Designing an antibody against a DNA ligase BRCT domain

The target is the BRCT domain of DNA ligase from Clostridium perfringens. The site consists mostly of loops, with contributions from strands and a helix, and mixes charged and nonpolar side chains.

Target sequence: VLESPFMGKTVVVTGTLENYSRTSIKEKLESLGAKVSGSVSKKTDFVIAGEAAGSKYDKAKSLGITILSEEEFENMI

Starting antibody Fv: VH: QVQLVQSGAEVKKPGASVKVSCKAFGYTFTFYDIHWVRQAPGQGLEWVGWIEIIIDRTNYAQKFQGRVTMTRDTSISTAYMELSRLRSDDTAVYYCARNPVDSRGFGIWGQGTMVTVSS VL: DIQMTQSPSSVSASVGDRVTIACRASESVDNYLNWYQQRPGKAPQLLIYAANNLQSGVPSRFSGSGSGTDFTLTINSLQPEDFATYYCQQNYDHRATFGGGTKLEIK

Modelled complex:
Amino acid sequence: VLESPFMGKTVVVTGTLENYSRTSIKEKLESLGAKVSGSVSKKTDFVIAGEAAGSKYDKAKSLGITILSEEEFENMI
Amino acid sequence: QVQLVQSGAEVKKPGASVKVSCKAFGYTFTFYDIHWVRQAPGQGLEWVGWIEIIIDRTNYAQKFQGRVTMTRDTSISTAYMELSRLRSDDTAVYYCARNPVDSRGFGIWGQGTMVTVSS
Amino acid sequence: DIQMTQSPSSVSASVGDRVTIACRASESVDNYLNWYQQRPGKAPQLLIYAANNLQSGVPSRFSGSGSGTDFTLTINSLQPEDFATYYCQQNYDHRATFGGGTKLEIK
Repeated sequence: VLESPFMGKTVVVTGTLENYSRTSIKEKLESLGAKVSGSVSKKTDFVIAGEAAGSKYDKAKSLGITILSEEEFENMI
Repeated sequence: QVQLVQSGAEVKKPGASVKVSCKAFGYTFTFYDIHWVRQAPGQGLEWVGWIEIIIDRTNYAQKFQGRVTMTRDTSISTAYMELSRLRSDDTAVYYCARNPVDSRGFGIWGQGTMVTVSS
Repeated sequence: DIQMTQSPSSVSASVGDRVTIACRASESVDNYLNWYQQRPGKAPQLLIYAANNLQSGVPSRFSGSGSGTDFTLTINSLQPEDFATYYCQQNYDHRATFGGGTKLEIK
């Protein structure tokens, strides 16, 4: 694992991404050193939100957690 | 080697502002965040807040809301903390610390900057 | 905010003693609890992270235990260089709250 802005970060993915499957985004994030979680909590550092994002998006907004679009995620790597 | 180097000591009057700098060496500045922690003489450690360097997002302790501003300049790998409307009980050593990797604690600290507020 | 309560506020002990310092969180922080040593005039130094993991270079006489709300730092054979102030700190919610500190004085 190389140094990245996602190293040691807890990331949740929600909605449908254009360029990744559920499995491939998880593998990509883990290769960047992230911990991928299935639920949003106070510990969450980023939520990556694709199309048709649901309750995880809403919870992220309510907790003030940084929400990234797929494009924003791609621009960070 | 990884290190954080802070600006020198400051002496200020009540009501003034102070801006402390924290320059990073030996690592990719935008990949890590910076926390600020202060310590009044003879007192414990008090978290002031943090800044997410890559996206320029800040979070401040409630006690400092409205008086503290944290910024950064990625072109010179430097984070800043500005505290306004200074009072005598703001006298403290101010530290910057790099956020942990993998939920570890703060392993990299600046040397501290003494800020003295006196009339 | 999560409050961290540390006890005792000071302790006096002899070289070779076993010293135990307690830290309590106002709500669960799981294992996101760190311990620091601070010598006079110096920045804090990380000793223990994630409740019970020794930071590289820290002597094995230091150990941490606990989870949830109750945590303990133990020094099993106190050495002269261990006089310092010790702080617990939670990082469960990205707001790094510290305990009040425990000053350890060597007799």

Every structure and outcome here is a computed prediction, and none is measured in an assay. Numbering is sequential along each chain, with no antibody scheme applied. Each trial modifies the best design so far, the incumbent, and replaces it only if the prediction improves.

Trial 1 makes heavy-chain p.Asp102Tyr in CDR-H3, where the aspartate grazes target Gly8 and Lys35. What does this do to predicted affinity?

Result: It lowers it. The variant has no reliably modelled pose, so contacts cannot explain the loss.

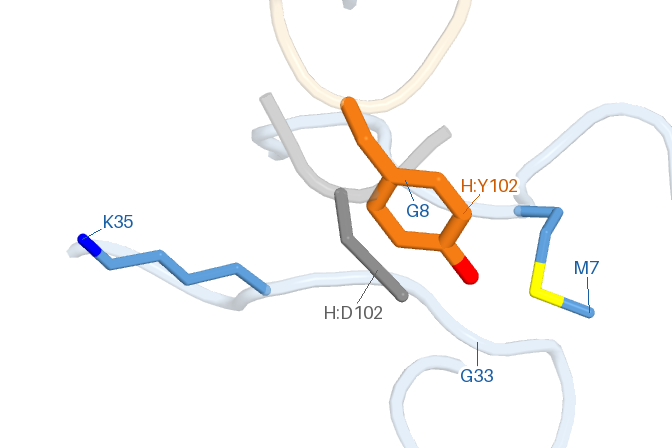
Heavy-chain p.Asp102Tyr, with the old side chain in gray, the new in orange, and target Met7, Gly8, Gly33 and Lys35 in blue. Each close-up shows one of several predicted models, with close polar atoms joined by dashes; the text counts only contacts that most of the models share.

Trial 2 makes heavy-chain p.Ile54Tyr in CDR-H2, where the isoleucine rests against target Pro5 and Met76. Is it tolerated without loss of predicted affinity?

Result: Yes, with predicted affinity about unchanged. The tyrosine trades Pro5 for target Asn75, hydrogen-bonding to its backbone, and keeps Met76. Light-chain His94 also meets target Asp45. The gains and losses may simply balance.

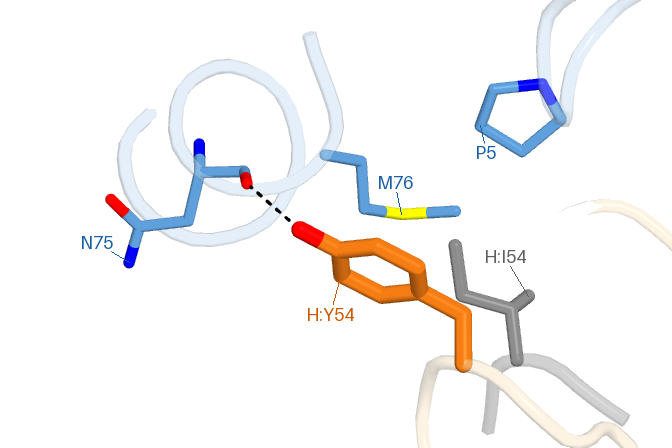
Heavy-chain p.Ile54Tyr beside target Pro5, Asn75 and Met76.

Trial 3 makes heavy-chain p.Ser103Gln at a CDR-H3 position with no lasting target contact. Should we consider this a downgrade from the incumbent?

Result: No, the prediction is essentially a lateral move. The longer glutamine only brushes target Lys43, probably too lightly to matter.

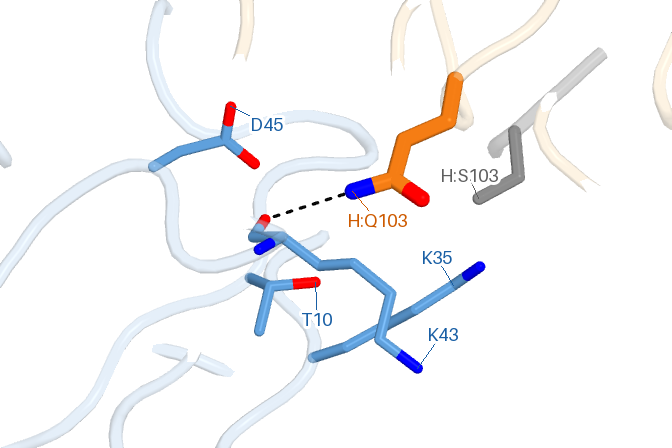
Heavy-chain p.Ser103Gln with target Thr10, Lys35, Lys43 and Asp45.

Trial 4 makes heavy-chain p.Glu52Ile in CDR-H2, where the glutamate just reaches target Phe46 and Thr66. How does the variant fare against the incumbent?

Result: It is predicted to fare better and becomes the incumbent. The isoleucine settles against Thr66, while heavy-chain Arg57 gains a hydrogen bond to the backbone of target Ile67 and a salt bridge with target Glu72. A nonpolar side chain plausibly suits this spot better than a carboxylate, which is costly to shield from water, and removing the charge may free Arg57 to engage the target.

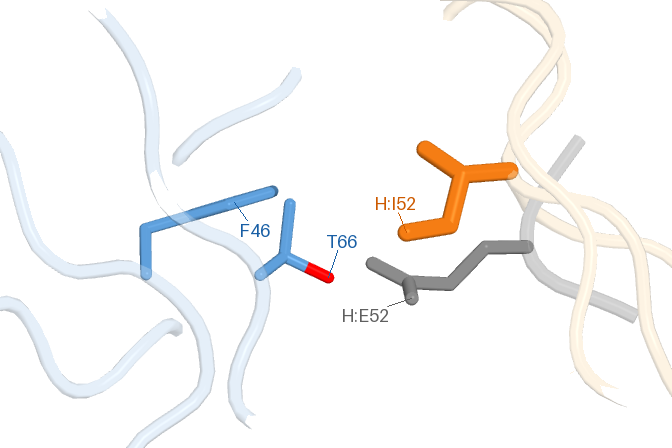
Heavy-chain p.Glu52Ile with target Phe46 and Thr66.

Trial 5 makes heavy-chain p.Phe31Asn in CDR-H1, where the ring lies across target Glu3, Ser4 and Pro5. Does this favour or disfavour binding?

Result: It disfavours predicted binding. The smaller, polar asparagine retains only Ser4. Lost packing is a likely cost in this background.

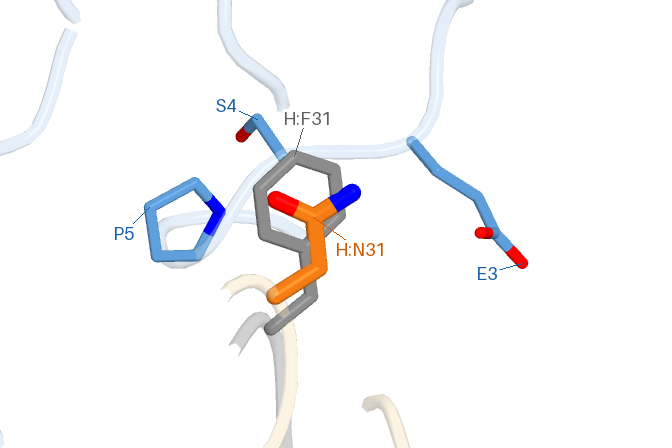
Heavy-chain p.Phe31Asn with target Glu3, Ser4 and Pro5.

Trial 6 makes light-chain p.Tyr32Phe in CDR-L1, where the tyrosine leans on target Lys43. What does removing the hydroxyl do to predicted affinity?

Result: It leaves it about unchanged. Phenylalanine lies against the same lysine, suggesting that the ring supplies the contact and the hydroxyl adds little.

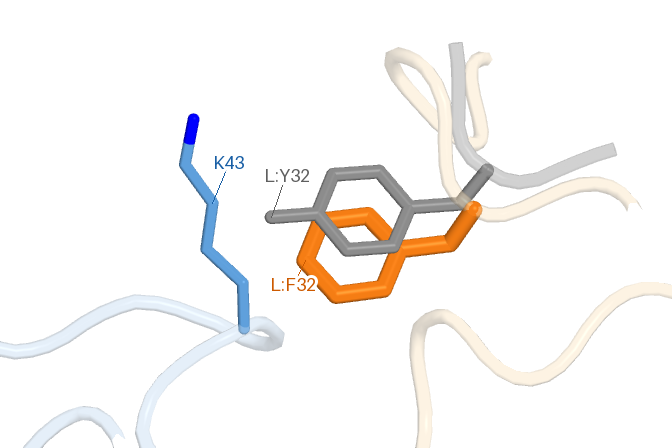
Light-chain p.Tyr32Phe beside target Lys43.

Trial 7 combines heavy-chain p.Ile54Pro and p.Asp102Tyr. In the incumbent, Ile54 contacts target Pro5 and Met76, and Asp102 skims target Met7 and Gly8. Is the pair tolerated without loss of affinity?

Result: No, predicted affinity falls. The new proline keeps only Met76, while the tyrosine presses against Met7 and Gly8. Proline could strain CDR-H2, but the tyrosine alone is unfavourable in trial 1, so we cannot assign the loss to proline.

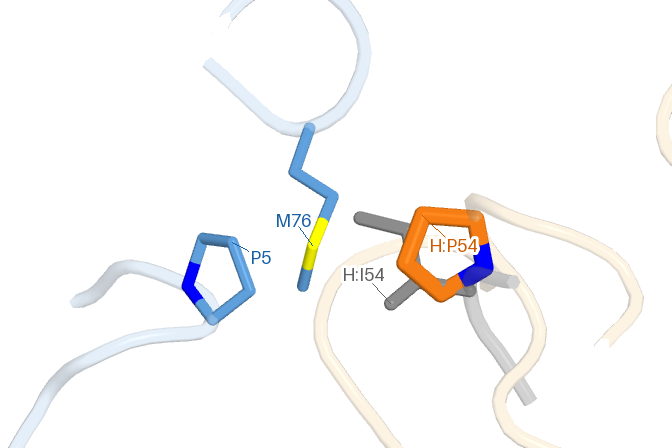
Heavy-chain p.Ile54Pro with target Pro5 and Met76.

Trial 8 makes light-chain p.His94Asn in CDR-L3. The histidine hydrogen-bonds to the backbone of target Lys42 and Thr44 and rests on target Asp45. Is this variant a downgrade?

Result: Yes, a predicted downgrade. The hydrogen bonds disappear, leaving faint contact with Thr44 and Asp45. Asparagine can form such bonds in general, but here it probably lacks the reach or geometry.

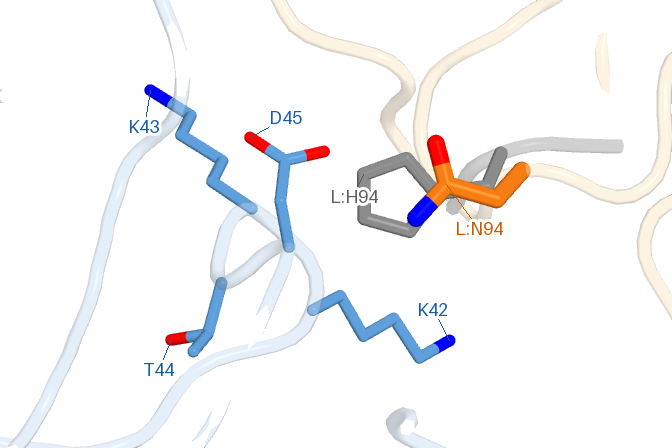
Light-chain p.His94Asn with target Lys42, Lys43, Thr44 and Asp45.

Trial 9 makes light-chain p.Asp93Glu in CDR-L3, where the aspartate sits against target Lys42. How does the longer acid fare compared with the incumbent?

Result: It is predicted to fare far worse. No dependable pose emerges to show why. Since the charge is conserved, side-chain length or an effect on loop shape may be responsible.

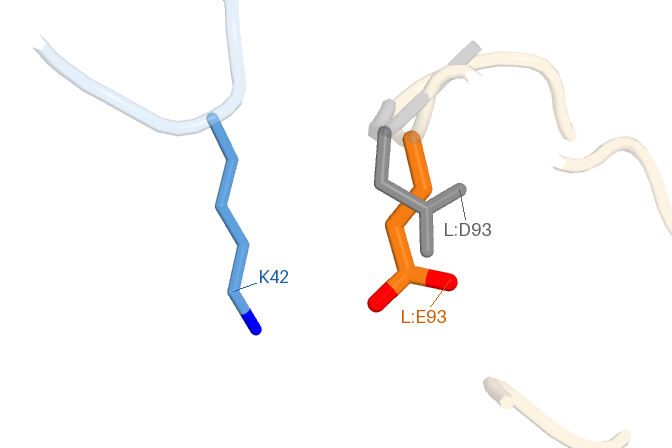
Light-chain p.Asp93Glu with target Lys42.

Trial 10 makes heavy-chain p.Ile54Gly, removing the CDR-H2 side chain that meets target Pro5 and Met76. Does this favour or disfavour binding?

Result: In the prediction, it does neither. Glycine makes no persistent contact, and the heavy-chain interface rearranges. Its Thr28 backbone hydrogen-bonds to target Glu3, its Tyr32 touches that same glutamate, and its Asp102 hydrogen-bonds to the backbone of target Gly8. Meanwhile heavy-chain Asp33 loses its salt bridge with target Lys9, and heavy-chain Val101 leaves target Met7. These changes apparently offset one another.

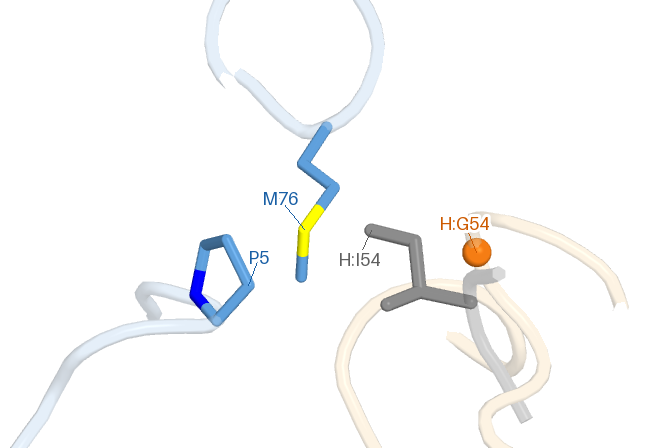
Heavy-chain p.Ile54Gly with target Pro5 and Met76.

Trial 11 makes light-chain p.Asp30Glu in CDR-L1, where the aspartate has no regular contact with the target. What does this do to predicted affinity?

Result: It raises it, and the substitution is carried forward. The glutamate forms a salt bridge with target Lys43, presumably because an extra methylene brings its charge within reach. Compare trial 9, where the same chemical change has the opposite effect: position decides whether a substitution is really conservative.

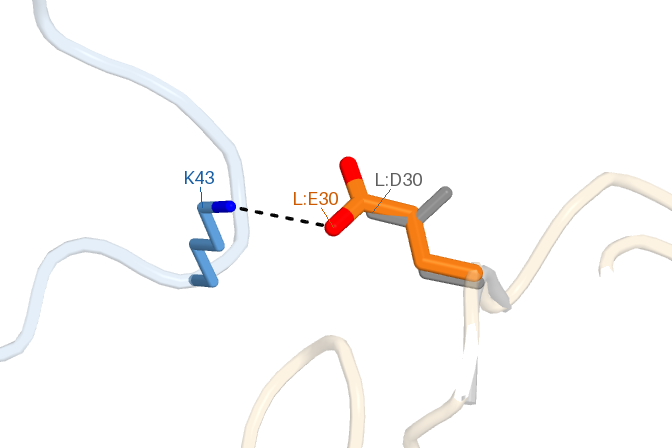
Light-chain p.Asp30Glu with target Lys43.

Trial 12 makes heavy-chain p.Val101Asp in CDR-H3, where the valine nestles against target Met7. Is it tolerated without loss of affinity?

Result: No, predicted affinity drops sharply. The aspartate ends up near target Glu3. Exchanging a hydrophobic contact for repulsion between negative charges is the likely cause.

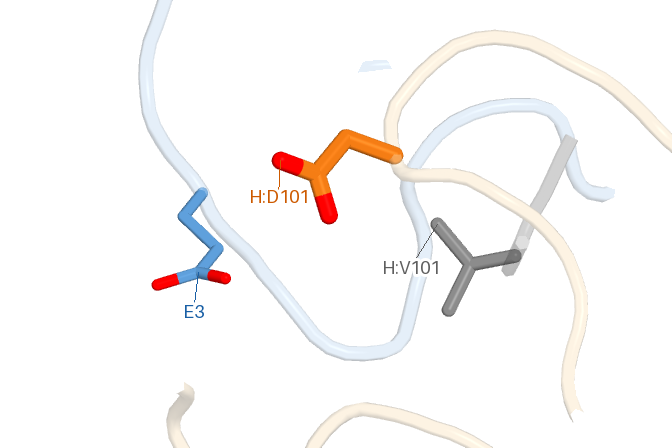
Heavy-chain p.Val101Asp with target Glu3, the old binder superimposed on the new pose.

Trial 13 combines heavy-chain p.Phe31Asn and p.Asp102Tyr. Phe31 covers target Glu3, Ser4 and Pro5, and Asp102 now rests on target Gly8. Should we count this pair as a downgrade?

Result: Yes, a large predicted downgrade. The asparagine keeps Glu3 and Ser4 but loses Pro5, the tyrosine contacts target Met7 and Gly8, and heavy-chain Thr28 loses a hydrogen bond to Glu3. Each substitution is unfavourable alone on an earlier incumbent, so their costs may accumulate.

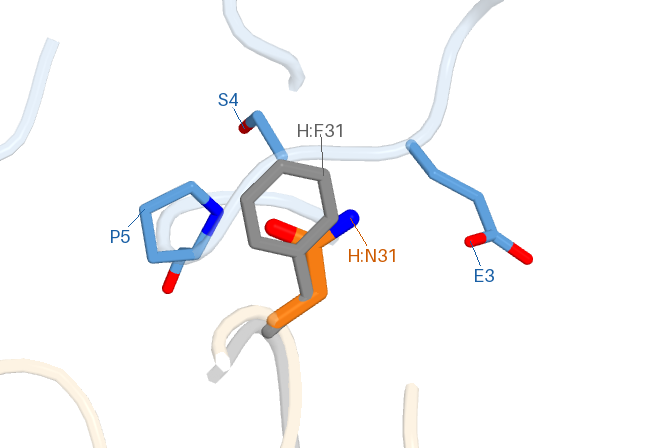
Heavy-chain p.Phe31Asn alongside target Glu3, Ser4 and Pro5.

Trial 14 combines heavy-chain p.Phe31Asn and p.Pro100Leu. Phe31 again lies over target Glu3, Ser4 and Pro5, while Pro100 in CDR-H3 makes no sustained target contact. How does this pair fare?

Result: It is predicted to fare better, and both substitutions join the incumbent. The contacts do not explain why: asparagine touches only Ser4, leucine has no stable target partner, and heavy-chain Thr28 and Val101 lose their respective contacts with target Glu3 and Met7. Given trial 5, we might suspect that replacing proline lets CDR-H3 adjust, but leucine is never tried alone, so the gain belongs to the pair.

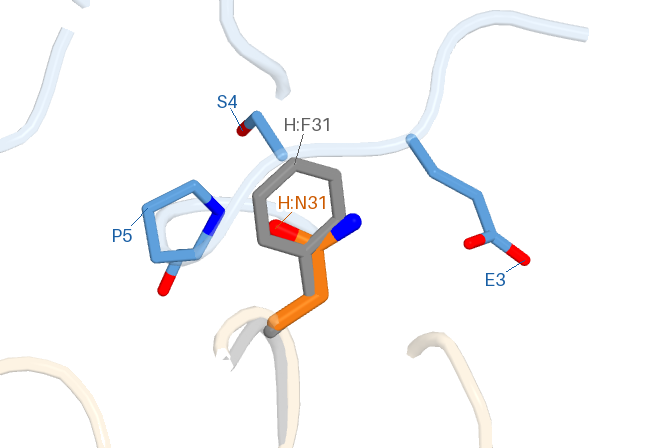
Heavy-chain p.Phe31Asn shown with target Glu3, Ser4 and Pro5.

Trial 15 makes heavy-chain p.Asn99Tyr in CDR-H3, where the asparagine lightly touches target Lys9. Does this favour or disfavour binding?

Result: It strongly disfavours predicted binding. The tyrosine finds no consistent target contact, although light-chain His94 gains hydrogen bonds to target Asp45 and the backbone of target Lys43. These contacts leave the loss unexplained; perhaps the bulky ring disturbs CDR-H3.

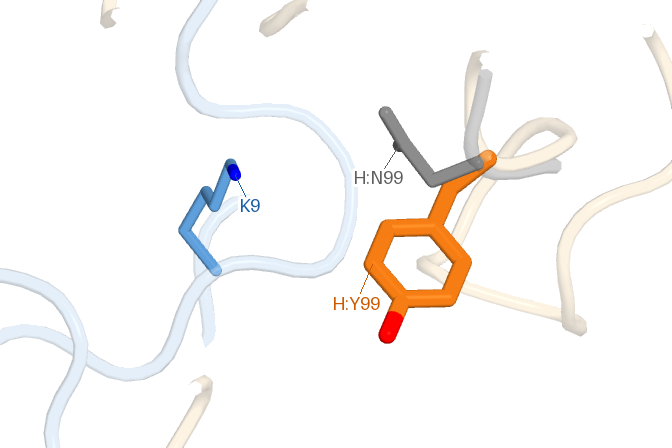
Heavy-chain p.Asn99Tyr with target Lys9.

Trial 16 makes heavy-chain p.Asp33Phe in CDR-H1, where the aspartate forms a salt bridge with target Lys9. What happens to predicted affinity?

Result: It stays about the same, so aspartate remains. The ring lies against target Lys9 and Phe46. Light-chain His94 gains a hydrogen bond to the backbone of target Lys43, while heavy-chain Arg57 loses its packing with target Thr66. The new contacts seem to compensate for the missing ones.

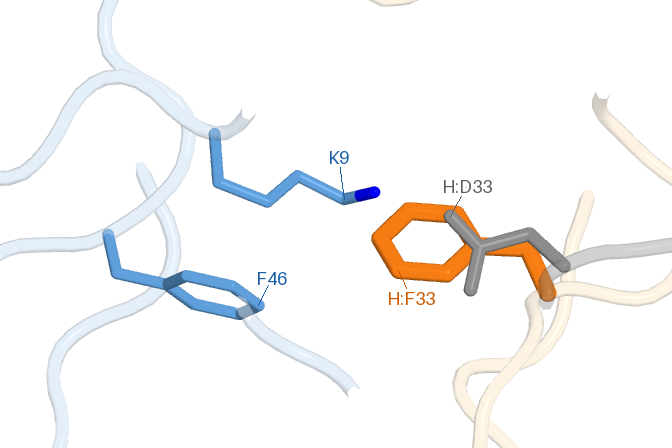
Heavy-chain p.Asp33Phe with target Lys9 and Phe46.

Trial 17 makes light-chain p.His94Glu, replacing the histidine that bonds to the backbone of target Lys42 and Thr44 and abuts target Asp45. Is it tolerated without loss of affinity?

Result: No, the predicted loss is large, and the pose becomes too uncertain to interpret. Glutamate cannot normally donate side-chain hydrogen bonds and might repel Asp45. Together with trial 8, this suggests a need for histidine's particular shape and bonding.

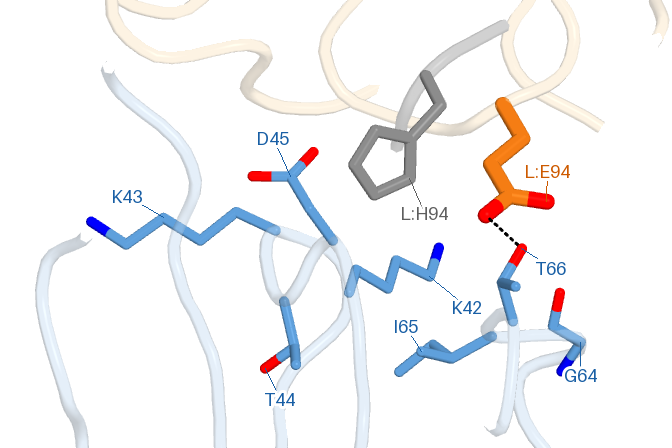
Light-chain p.His94Glu with target Lys42 through Asp45 and Gly64 through Thr66.

Trial 18 makes heavy-chain p.Ile54Arg, where the isoleucine still sits against target Pro5 and Met76. Is this a downgrade from the incumbent?

Result: Yes, a predicted downgrade. Arginine keeps both partners and adds a hydrogen bond to the Met76 backbone, so lost contacts are no explanation. Since both tyrosine and glycine are tolerated on earlier incumbents, charge beside a nonpolar patch is a likelier problem than size.

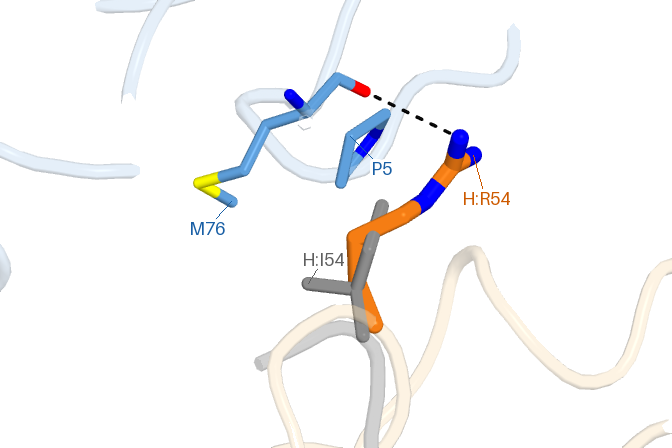
Heavy-chain p.Ile54Arg with target Pro5 and Met76.

The best design is that of trial 14, predicted to be far better than the start, with a confidently modelled interface. It carries heavy-chain p.Phe31Asn, p.Glu52Ile and p.Pro100Leu, and light-chain p.Asp30Glu.

Final sequence: VH: QVQLVQSGAEVKKPGASVKVSCKAFGYTFTNYDIHWVRQAPGQGLEWVGWIIIIIDRTNYAQKFQGRVTMTRDTSISTAYMELSRLRSDDTAVYYCARNLVDSRGFGIWGQGTMVTVSS VL: DIQMTQSPSSVSASVGDRVTIACRASESVENYLNWYQQRPGKAPQLLIYAANNLQSGVPSRFSGSGSGTDFTLTINSLQPEDFATYYCQQNYDHRATFGGGTKLEIK

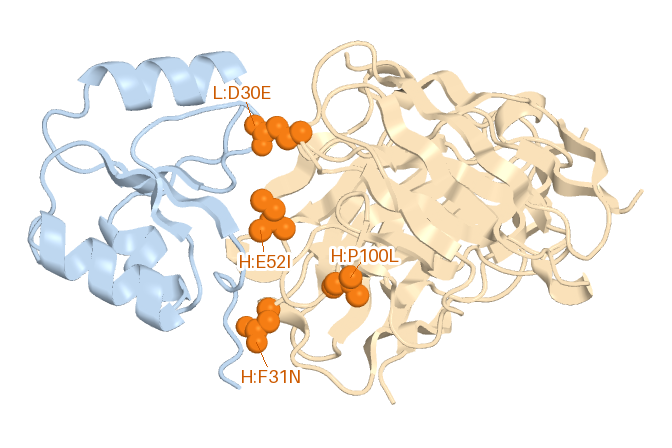
The whole final complex, with the target in pale blue, the binder in pale orange, and side chains that differ from the start as orange spheres.

So what does this target want from a binder? At the target loop from Lys42 to Asp45, the predictions favour light-chain acids of particular lengths: Glu30 to reach Lys43, and the shorter Asp93 beside Lys42. They also favour light-chain His94 for hydrogen bonds to the loop's backbone, and accept either tyrosine or phenylalanine at light-chain position 32. Salt bridges from light-chain Glu27 to target Lys42 and from heavy-chain Arg104 to target Asp45, along with packing by light-chain Tyr92, appear in the final model but are untested.

Around target Thr66, the predictions favour nonpolar heavy-chain Ile52, with heavy-chain Arg57 reaching target Ile67 and Glu72. Heavy-chain Asn31 is favoured only in company with heavy-chain Leu100. There is more freedom at heavy-chain position 33, where aspartate or phenylalanine can meet target Lys9, and at heavy-chain position 54, where isoleucine, tyrosine and glycine fare similarly.

In the heavy chain, the predictions argue against aspartate at 101 near target Glu3, tyrosine at 99 or 102, and arginine at 54. In the light chain, they argue against lengthening Asp93 or exchanging His94 for asparagine or glutamate.